Substitutions in an antibody Fv modelled against an AMP-binding enzyme C-terminal domain

The target is an AMP-binding enzyme C-terminal domain-containing protein from Pseudomonadota.

Target sequence: MFIPKVELAIDEIDGILESAVIGIPDQDFGEAVAALIVYEKNECTPEVEQILKLLREKISNFKVPKQIVAIDELPRNTMGKVQKNILRDSFAMLNSKSS

Starting Fv, numbered sequentially along each chain: VH: EVKLHQSGAELVNPGASVKISCKAPGYNDPFPHIEWVKQRPGHGLEWIGEIWQGLGVINYNEKFKDKATFTADTSSNTAYMQLSSLTSDDSAVYYCAKASFAYWGQGTTVTVSS VL: DIELTQSPSSMYASLGERVTITCKASQDVLNRVNWFQQKPGKSPKTLIYHANRLMDGVPSRFSGSGSGQDYSLIISSLEFEDMGIYYCLQYQFMPFTFGGGTKLELK

All structures and binding outcomes described here are computed, not measured.

The first candidate combines heavy-chain p.Phe31Met with light-chain p.Arg32Lys. In the starting design, the initial reference, Phe31 contacts target Leu36, Leu87 and Ser90, while Arg32 forms salt bridges with target Glu18 and Glu73 and lies against Arg76. The variant is predicted to be affinity-lowering. The methionine shifts to target Pro75 and Leu94, and the lysine keeps only the Glu18 bridge. Either change could be responsible.

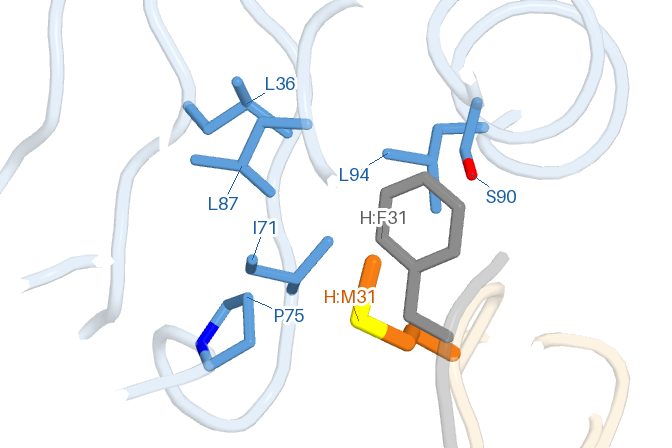
Heavy-chain p.Phe31Met (old side chain gray, new orange) with target residues in blue, including Leu36, Pro75, Leu87 and Leu94. Each close-up shows one of several predicted models, with close polar atoms joined by dashes; the discussion ignores those that don't recur across predictions.

Heavy-chain p.Ala99Ser alters a CDR-H3 residue resting against target Asp72. Predicted binding is improved, and the candidate becomes the reference. The serine hydrogen-bonds to Asp72 through its side chain and to target Glu73 through its backbone. A small hydroxyl probably suits this acidic patch better than a methyl group.

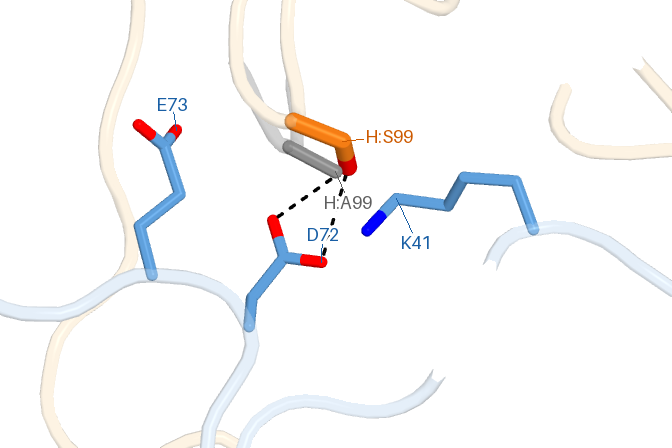
Heavy-chain p.Ala99Ser with target Lys41, Asp72 and Glu73.

Heavy-chain p.Pro30Val/p.Ser99Gln replaces that serine and a CDR-H1 proline touching target Ile71 and Leu94. This form is predicted to perform worse than the reference. The valine adds contact with target Lys97, but the glutamine meets Asp72 without hydrogen-bonding to it, a plausible source of the decline.

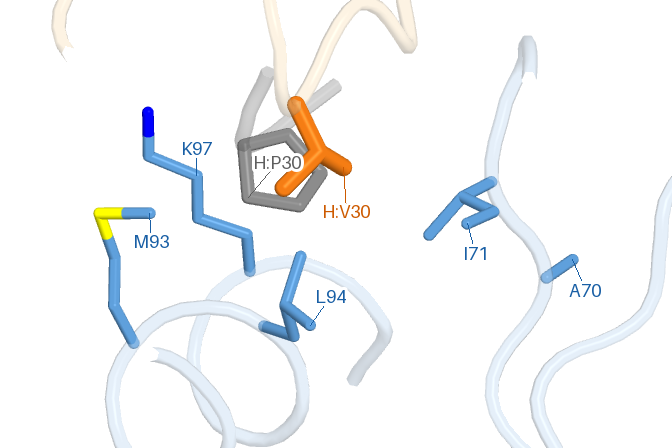
Heavy-chain p.Pro30Val with target residues including Ile71, Leu94 and Lys97.

Heavy-chain p.Ser99Asp changes the same serine, alongside light-chain p.Phe93Ile at a CDR-L3 contact with target Met79. Following these substitutions, predicted binding is greatly reduced. The complex cannot be modelled reliably, so repulsion from target Asp72 and Glu73 is only a chemical inference.

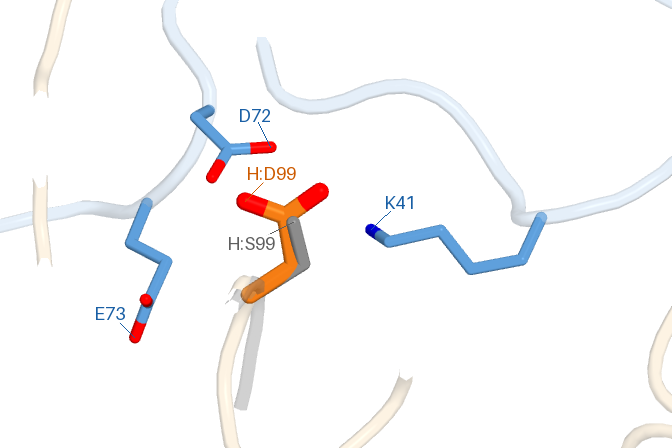
Heavy-chain p.Ser99Asp superimposed on the reference pose, with target Lys41, Asp72 and Glu73.

Light-chain p.Leu54Ile/p.Met94Tyr changes a CDR-L2 leucine that grazes target Lys41 and a CDR-L3 methionine that contacts target Thr78 and shares a backbone hydrogen bond with it. Of reference and variant, the better predicted binder is the reference. The isoleucine makes no persistent contact, and the tyrosine lies against target Asn77. Losing the hold on Thr78 may loosen CDR-L3.

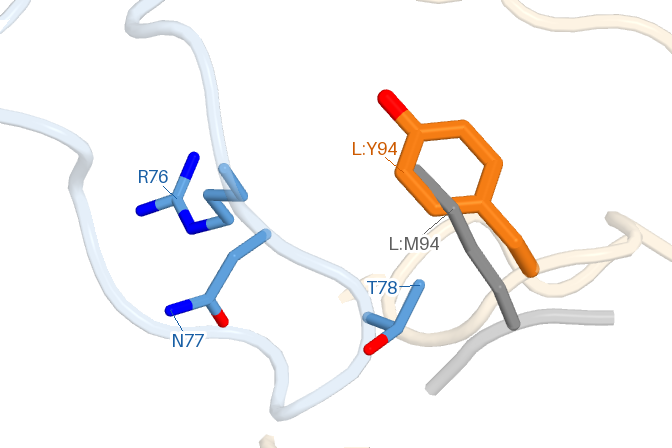
Light-chain p.Met94Tyr with target Arg76, Asn77 and Thr78.

Heavy-chain p.Phe31Trp is paired with light-chain p.Arg53Asn. In the reference, the phenylalanine touches target Ile71, Ser90 and Leu94, and the CDR-L2 arginine forms a salt bridge with target Glu40. The variant is predicted to be strongly affinity-lowering. The tryptophan stays against the target helix, but the salt bridge disappears, as does the hydrogen bond from light-chain Tyr49 to Glu40. These losses may matter, although the larger ring could also contribute.

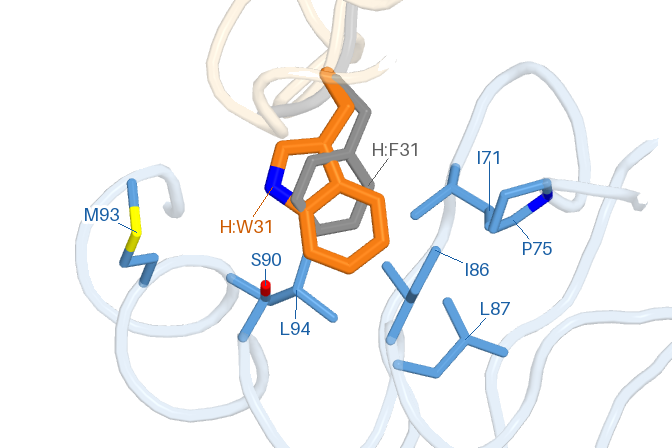
Heavy-chain p.Phe31Trp with target residues including Ile71, Leu87, Ser90 and Leu94.

Heavy-chain p.Ser99Leu exchanges the hydroxyl bonded to target Asp72 for a branched hydrocarbon. Modelled binding is impaired. The leucine contacts target Asp72 and Glu73 without hydrogen bonds, and heavy-chain Lys98 loses its salt bridge to Asp72. Nonpolar bulk appears poorly suited to these carboxylates.

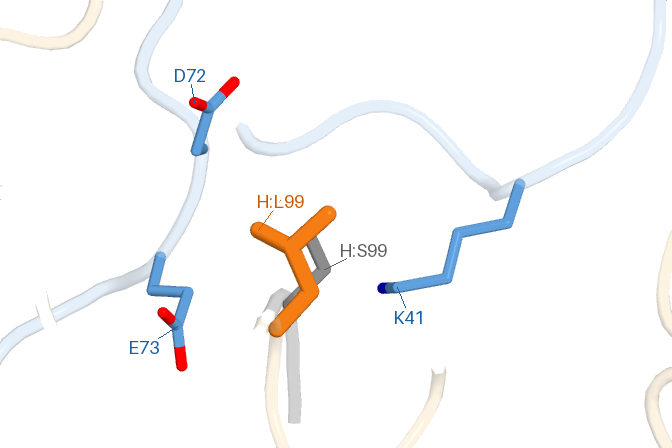
Heavy-chain p.Ser99Leu with target Lys41, Asp72 and Glu73.

Heavy-chain p.Ala102Asn and light-chain p.Asp56Glu both border target Lys41. The alanine touches it, while the aspartate shares a backbone hydrogen bond with it and sits near target Glu43. This form is expected to perform on a par with the reference, which is retained. Both new residues only skim the target, suggesting that the original contacts are dispensable.

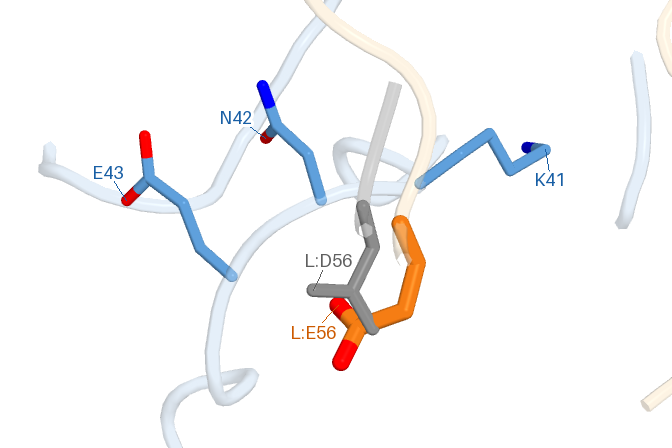
Light-chain p.Asp56Glu with target Lys41, Asn42 and Glu43.

Heavy-chain p.Trp52Phe alters a CDR-H2 ring lying on target Glu73, Leu74 and Pro75, and the accompanying light-chain p.Phe96Tyr alters a CDR-L3 residue without stable target contact. Following these substitutions, predicted binding is enhanced, and both enter the reference. The phenylalanine keeps the same partners, and the tyrosine still makes no lasting contact. Heavy-chain His33 trades a hydrogen bond to Glu73 for a backbone one to target Asp72, and heavy-chain Val57 reaches target Ile86. The smaller ring may let its neighbours settle closer, but neither substitution is tested alone.

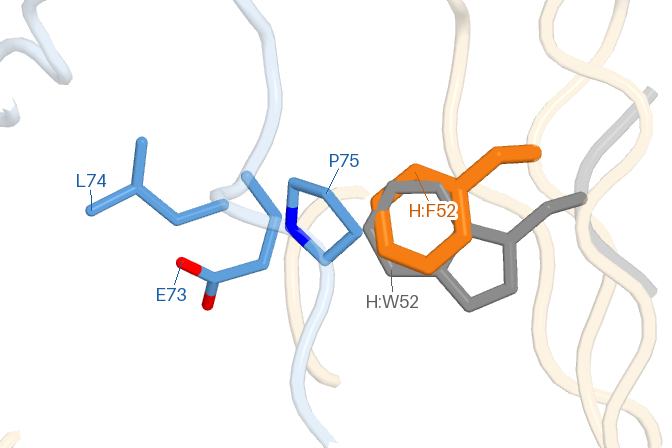
Heavy-chain p.Trp52Phe with target Glu73, Leu74 and Pro75.

Heavy-chain p.Lys98Tyr/p.Tyr103Gly replaces the CDR-H3 lysine paired with target Asp72 and the tyrosine resting on target Lys41. Of reference and variant, the better predicted binder is by far the reference. No dependable binding mode emerges, but removing a complementary charge and an aromatic contact together plausibly undermines the loop's grip.

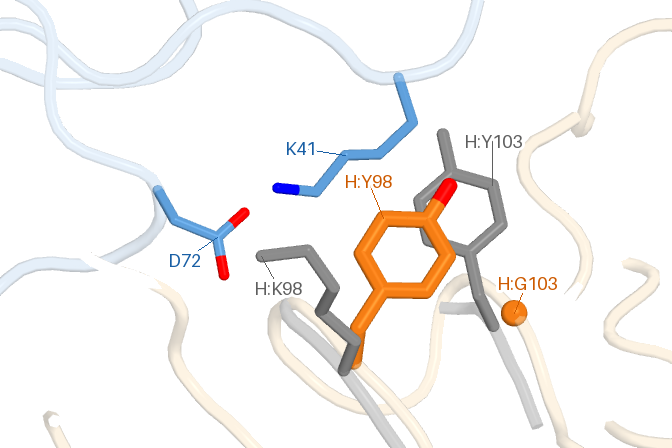
Heavy-chain p.Lys98Tyr/p.Tyr103Gly with target Lys41 and Asp72.

Heavy-chain p.Ser100Thr and light-chain p.Phe93Leu involve, respectively, a hydrogen bond to target Glu73 and contact with target Met79. The variant is predicted to be affinity-preserving, and the reference stands. Both interactions persist, probably because threonine keeps the hydroxyl and leucine remains hydrophobic.

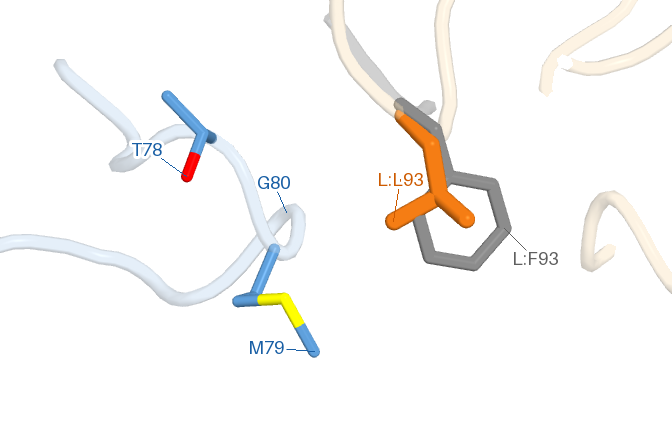
Light-chain p.Phe93Leu with target Thr78, Met79 and Gly80.

Heavy-chain p.His33Ile changes a CDR-H1 residue that touches target Asp72 and Glu73 and makes a backbone hydrogen bond to the former. Computed binding is impaired. The isoleucine contacts target Glu73 and Pro75 but leaves Asp72, and heavy-chain Phe52 slips off target Glu73 and Leu74. A branched, nonpolar side chain seems to disturb the fit around the acidic pair.

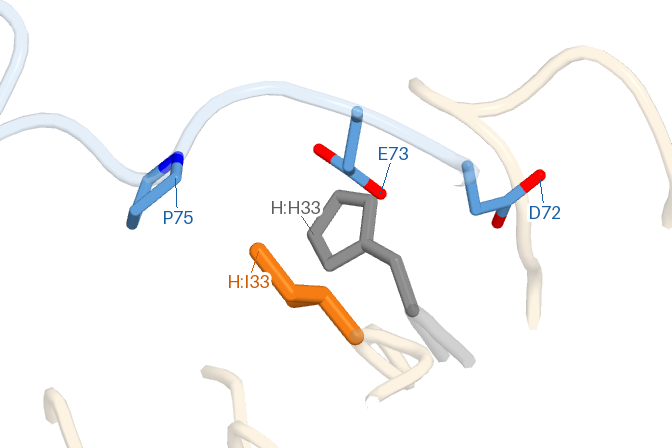
Heavy-chain p.His33Ile with target Asp72, Glu73 and Pro75.

Light-chain p.Met55Asp replaces a CDR-L2 methionine lying against target Lys41. This form is predicted to perform far worse than the reference. Despite its complementary charge, the aspartate hardly reaches target Lys41 or Asn42, and heavy-chain His33 disengages from target Asp72. The position probably needs nonpolar contact with the lysine's aliphatic stem, which a short carboxylate cannot supply.

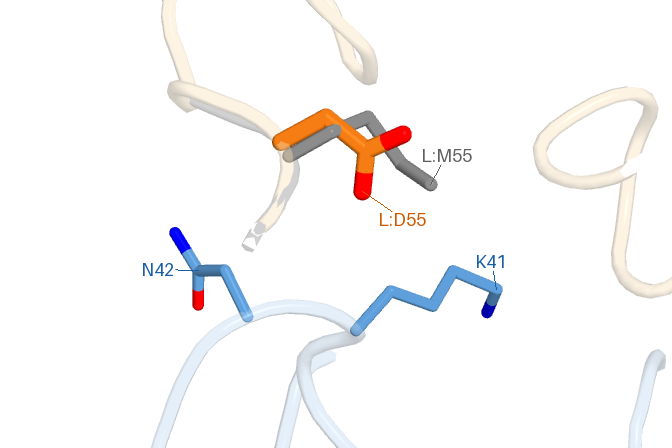
Light-chain p.Met55Asp with target Lys41 and Asn42.

Light-chain p.Asp56Trp alters the adjacent residue, which shares a backbone hydrogen bond with target Lys41, touches Asn42 and lies near Glu43. Following this substitution, predicted binding is essentially unaltered, and the reference is kept. The tryptophan preserves the bond and the Asn42 contact. Together with the glutamate result, this suggests a permissive position.

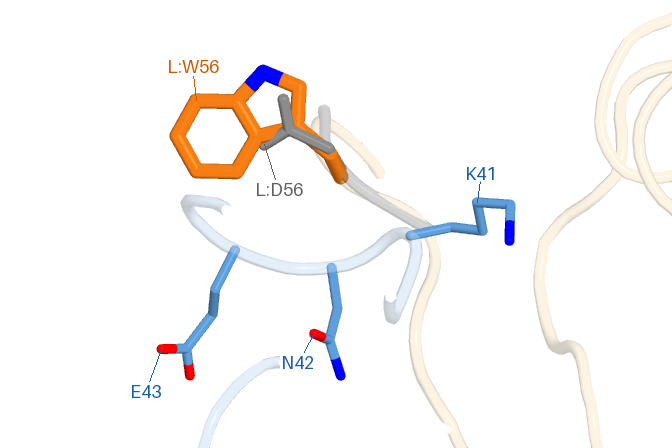
Light-chain p.Asp56Trp with target Lys41, Asn42 and Glu43.

Heavy-chain p.Ser99Ala and light-chain p.Arg53His change the hydrogen-bond donor to target Asp72 and the salt-bridge partner of target Glu40. Of reference and variant, the better predicted binder is the reference. The alanine merely touches Asp72, the histidine rests on target Leu17 and Glu40 without a salt bridge, and light-chain Tyr49 loses its bond to Glu40. Polar losses at both sites likely contribute.

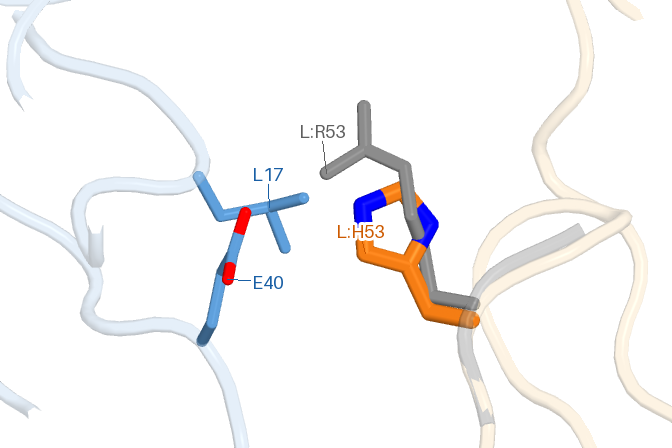
Light-chain p.Arg53His with target Leu17 and Glu40.

Heavy-chain p.Asp29Pro/p.His33Gln modifies CDR-H1. The aspartate touches target Ile71 and Asp72, bonding to the latter's backbone while close to its negative charge, and the histidine contacts target Asp72 and Glu73. The variant is predicted to be affinity-enhancing and becomes the reference. The proline lies along target Ala70, Ile71 and Asp72, and the glutamine keeps the backbone hydrogen bond to Asp72 that isoleucine lost. Relief of repulsion and a stiffer loop may help, although the effects of the substitutions cannot be separated.

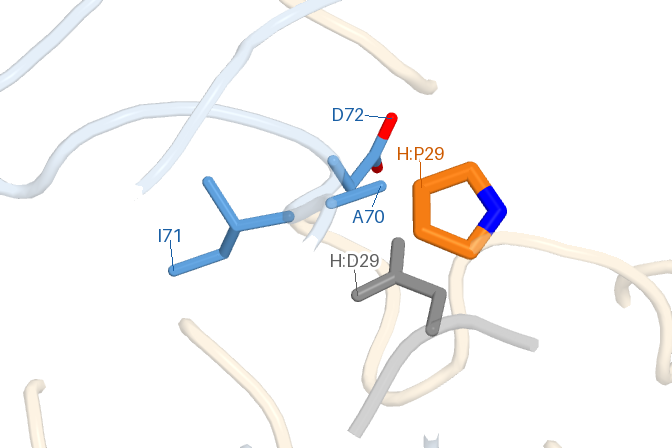
Heavy-chain p.Asp29Pro with target Ala70, Ile71 and Asp72.

Heavy-chain p.Phe52Ile/p.Ser100Ala replaces the ring spanning target Glu73, Leu74 and Pro75 and the hydroxyl bonded to Glu73. Predicted binding is impaired. The isoleucine reaches only Pro75, and the alanine bonds to Glu73 only through its backbone. Reduced coverage of this target loop is a likely cause.

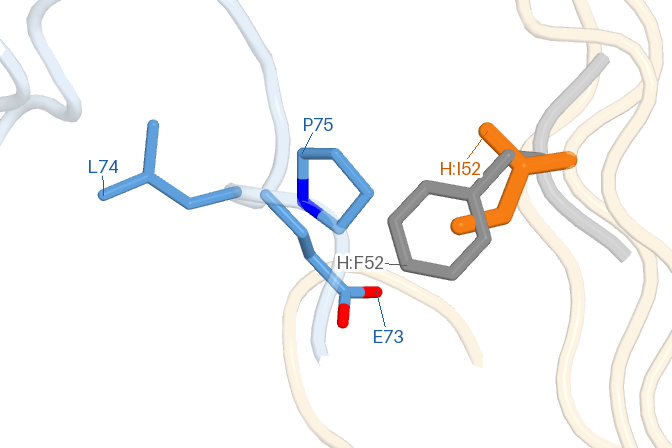
Heavy-chain p.Phe52Ile with target Glu73, Leu74 and Pro75.

The best design overall carries heavy-chain p.Asp29Pro/p.His33Gln/p.Trp52Phe/p.Ala99Ser and light-chain p.Phe96Tyr. It is predicted to bind far better than the starting Fv, and its interface is modelled with confidence.

Final sequence: VH: EVKLHQSGAELVNPGASVKISCKAPGYNPPFPQIEWVKQRPGHGLEWIGEIFQGLGVINYNEKFKDKATFTADTSSNTAYMQLSSLTSDDSAVYYCAKSSFAYWGQGTTVTVSS VL: DIELTQSPSSMYASLGERVTITCKASQDVLNRVNWFQQKPGKSPKTLIYHANRLMDGVPSRFSGSGSGQDYSLIISSLEFEDMGIYYCLQYQFMPYTFGGGTKLELK

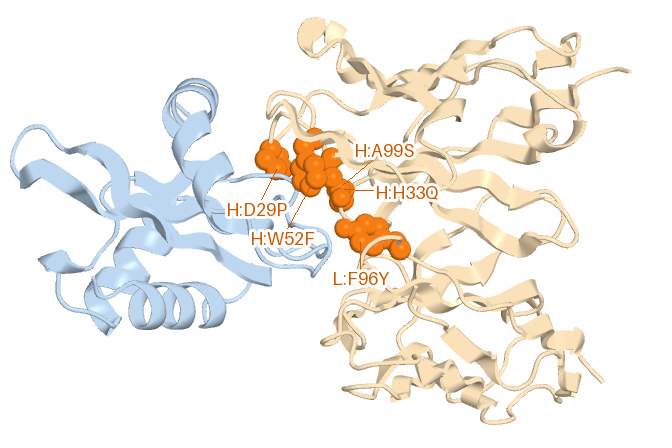
The final complex, with the target in pale blue, the Fv in pale orange and side chains differing from the start as orange spheres.

The predictions favor a heavy chain that meets target Asp72 and Glu73 with polar partners: lysine at 98, serine at 99, serine or threonine at 100, and histidine or glutamine at 33. Serine at 99 has the most direct support, since most other preferences rest on paired substitutions. Nearby, they favor heavy-chain proline at 29, phenylalanine at 31 against the target helix, and phenylalanine at 52 across target Glu73 to Pro75. Around target Glu40 and Lys41, they favor light-chain Arg53 for charge pairing, with light-chain Met55 and heavy-chain Tyr103 for packing. Light-chain Arg32 and Met94 appear best retained, whereas light-chain position 56 tolerates varied side chains and 93 accepts leucine. The predictions disfavor bulky or acidic residues at heavy-chain 99, isoleucine at heavy-chain 33, aspartate at light-chain 55, and changes that remove the salt bridges to target Glu40 or Asp72.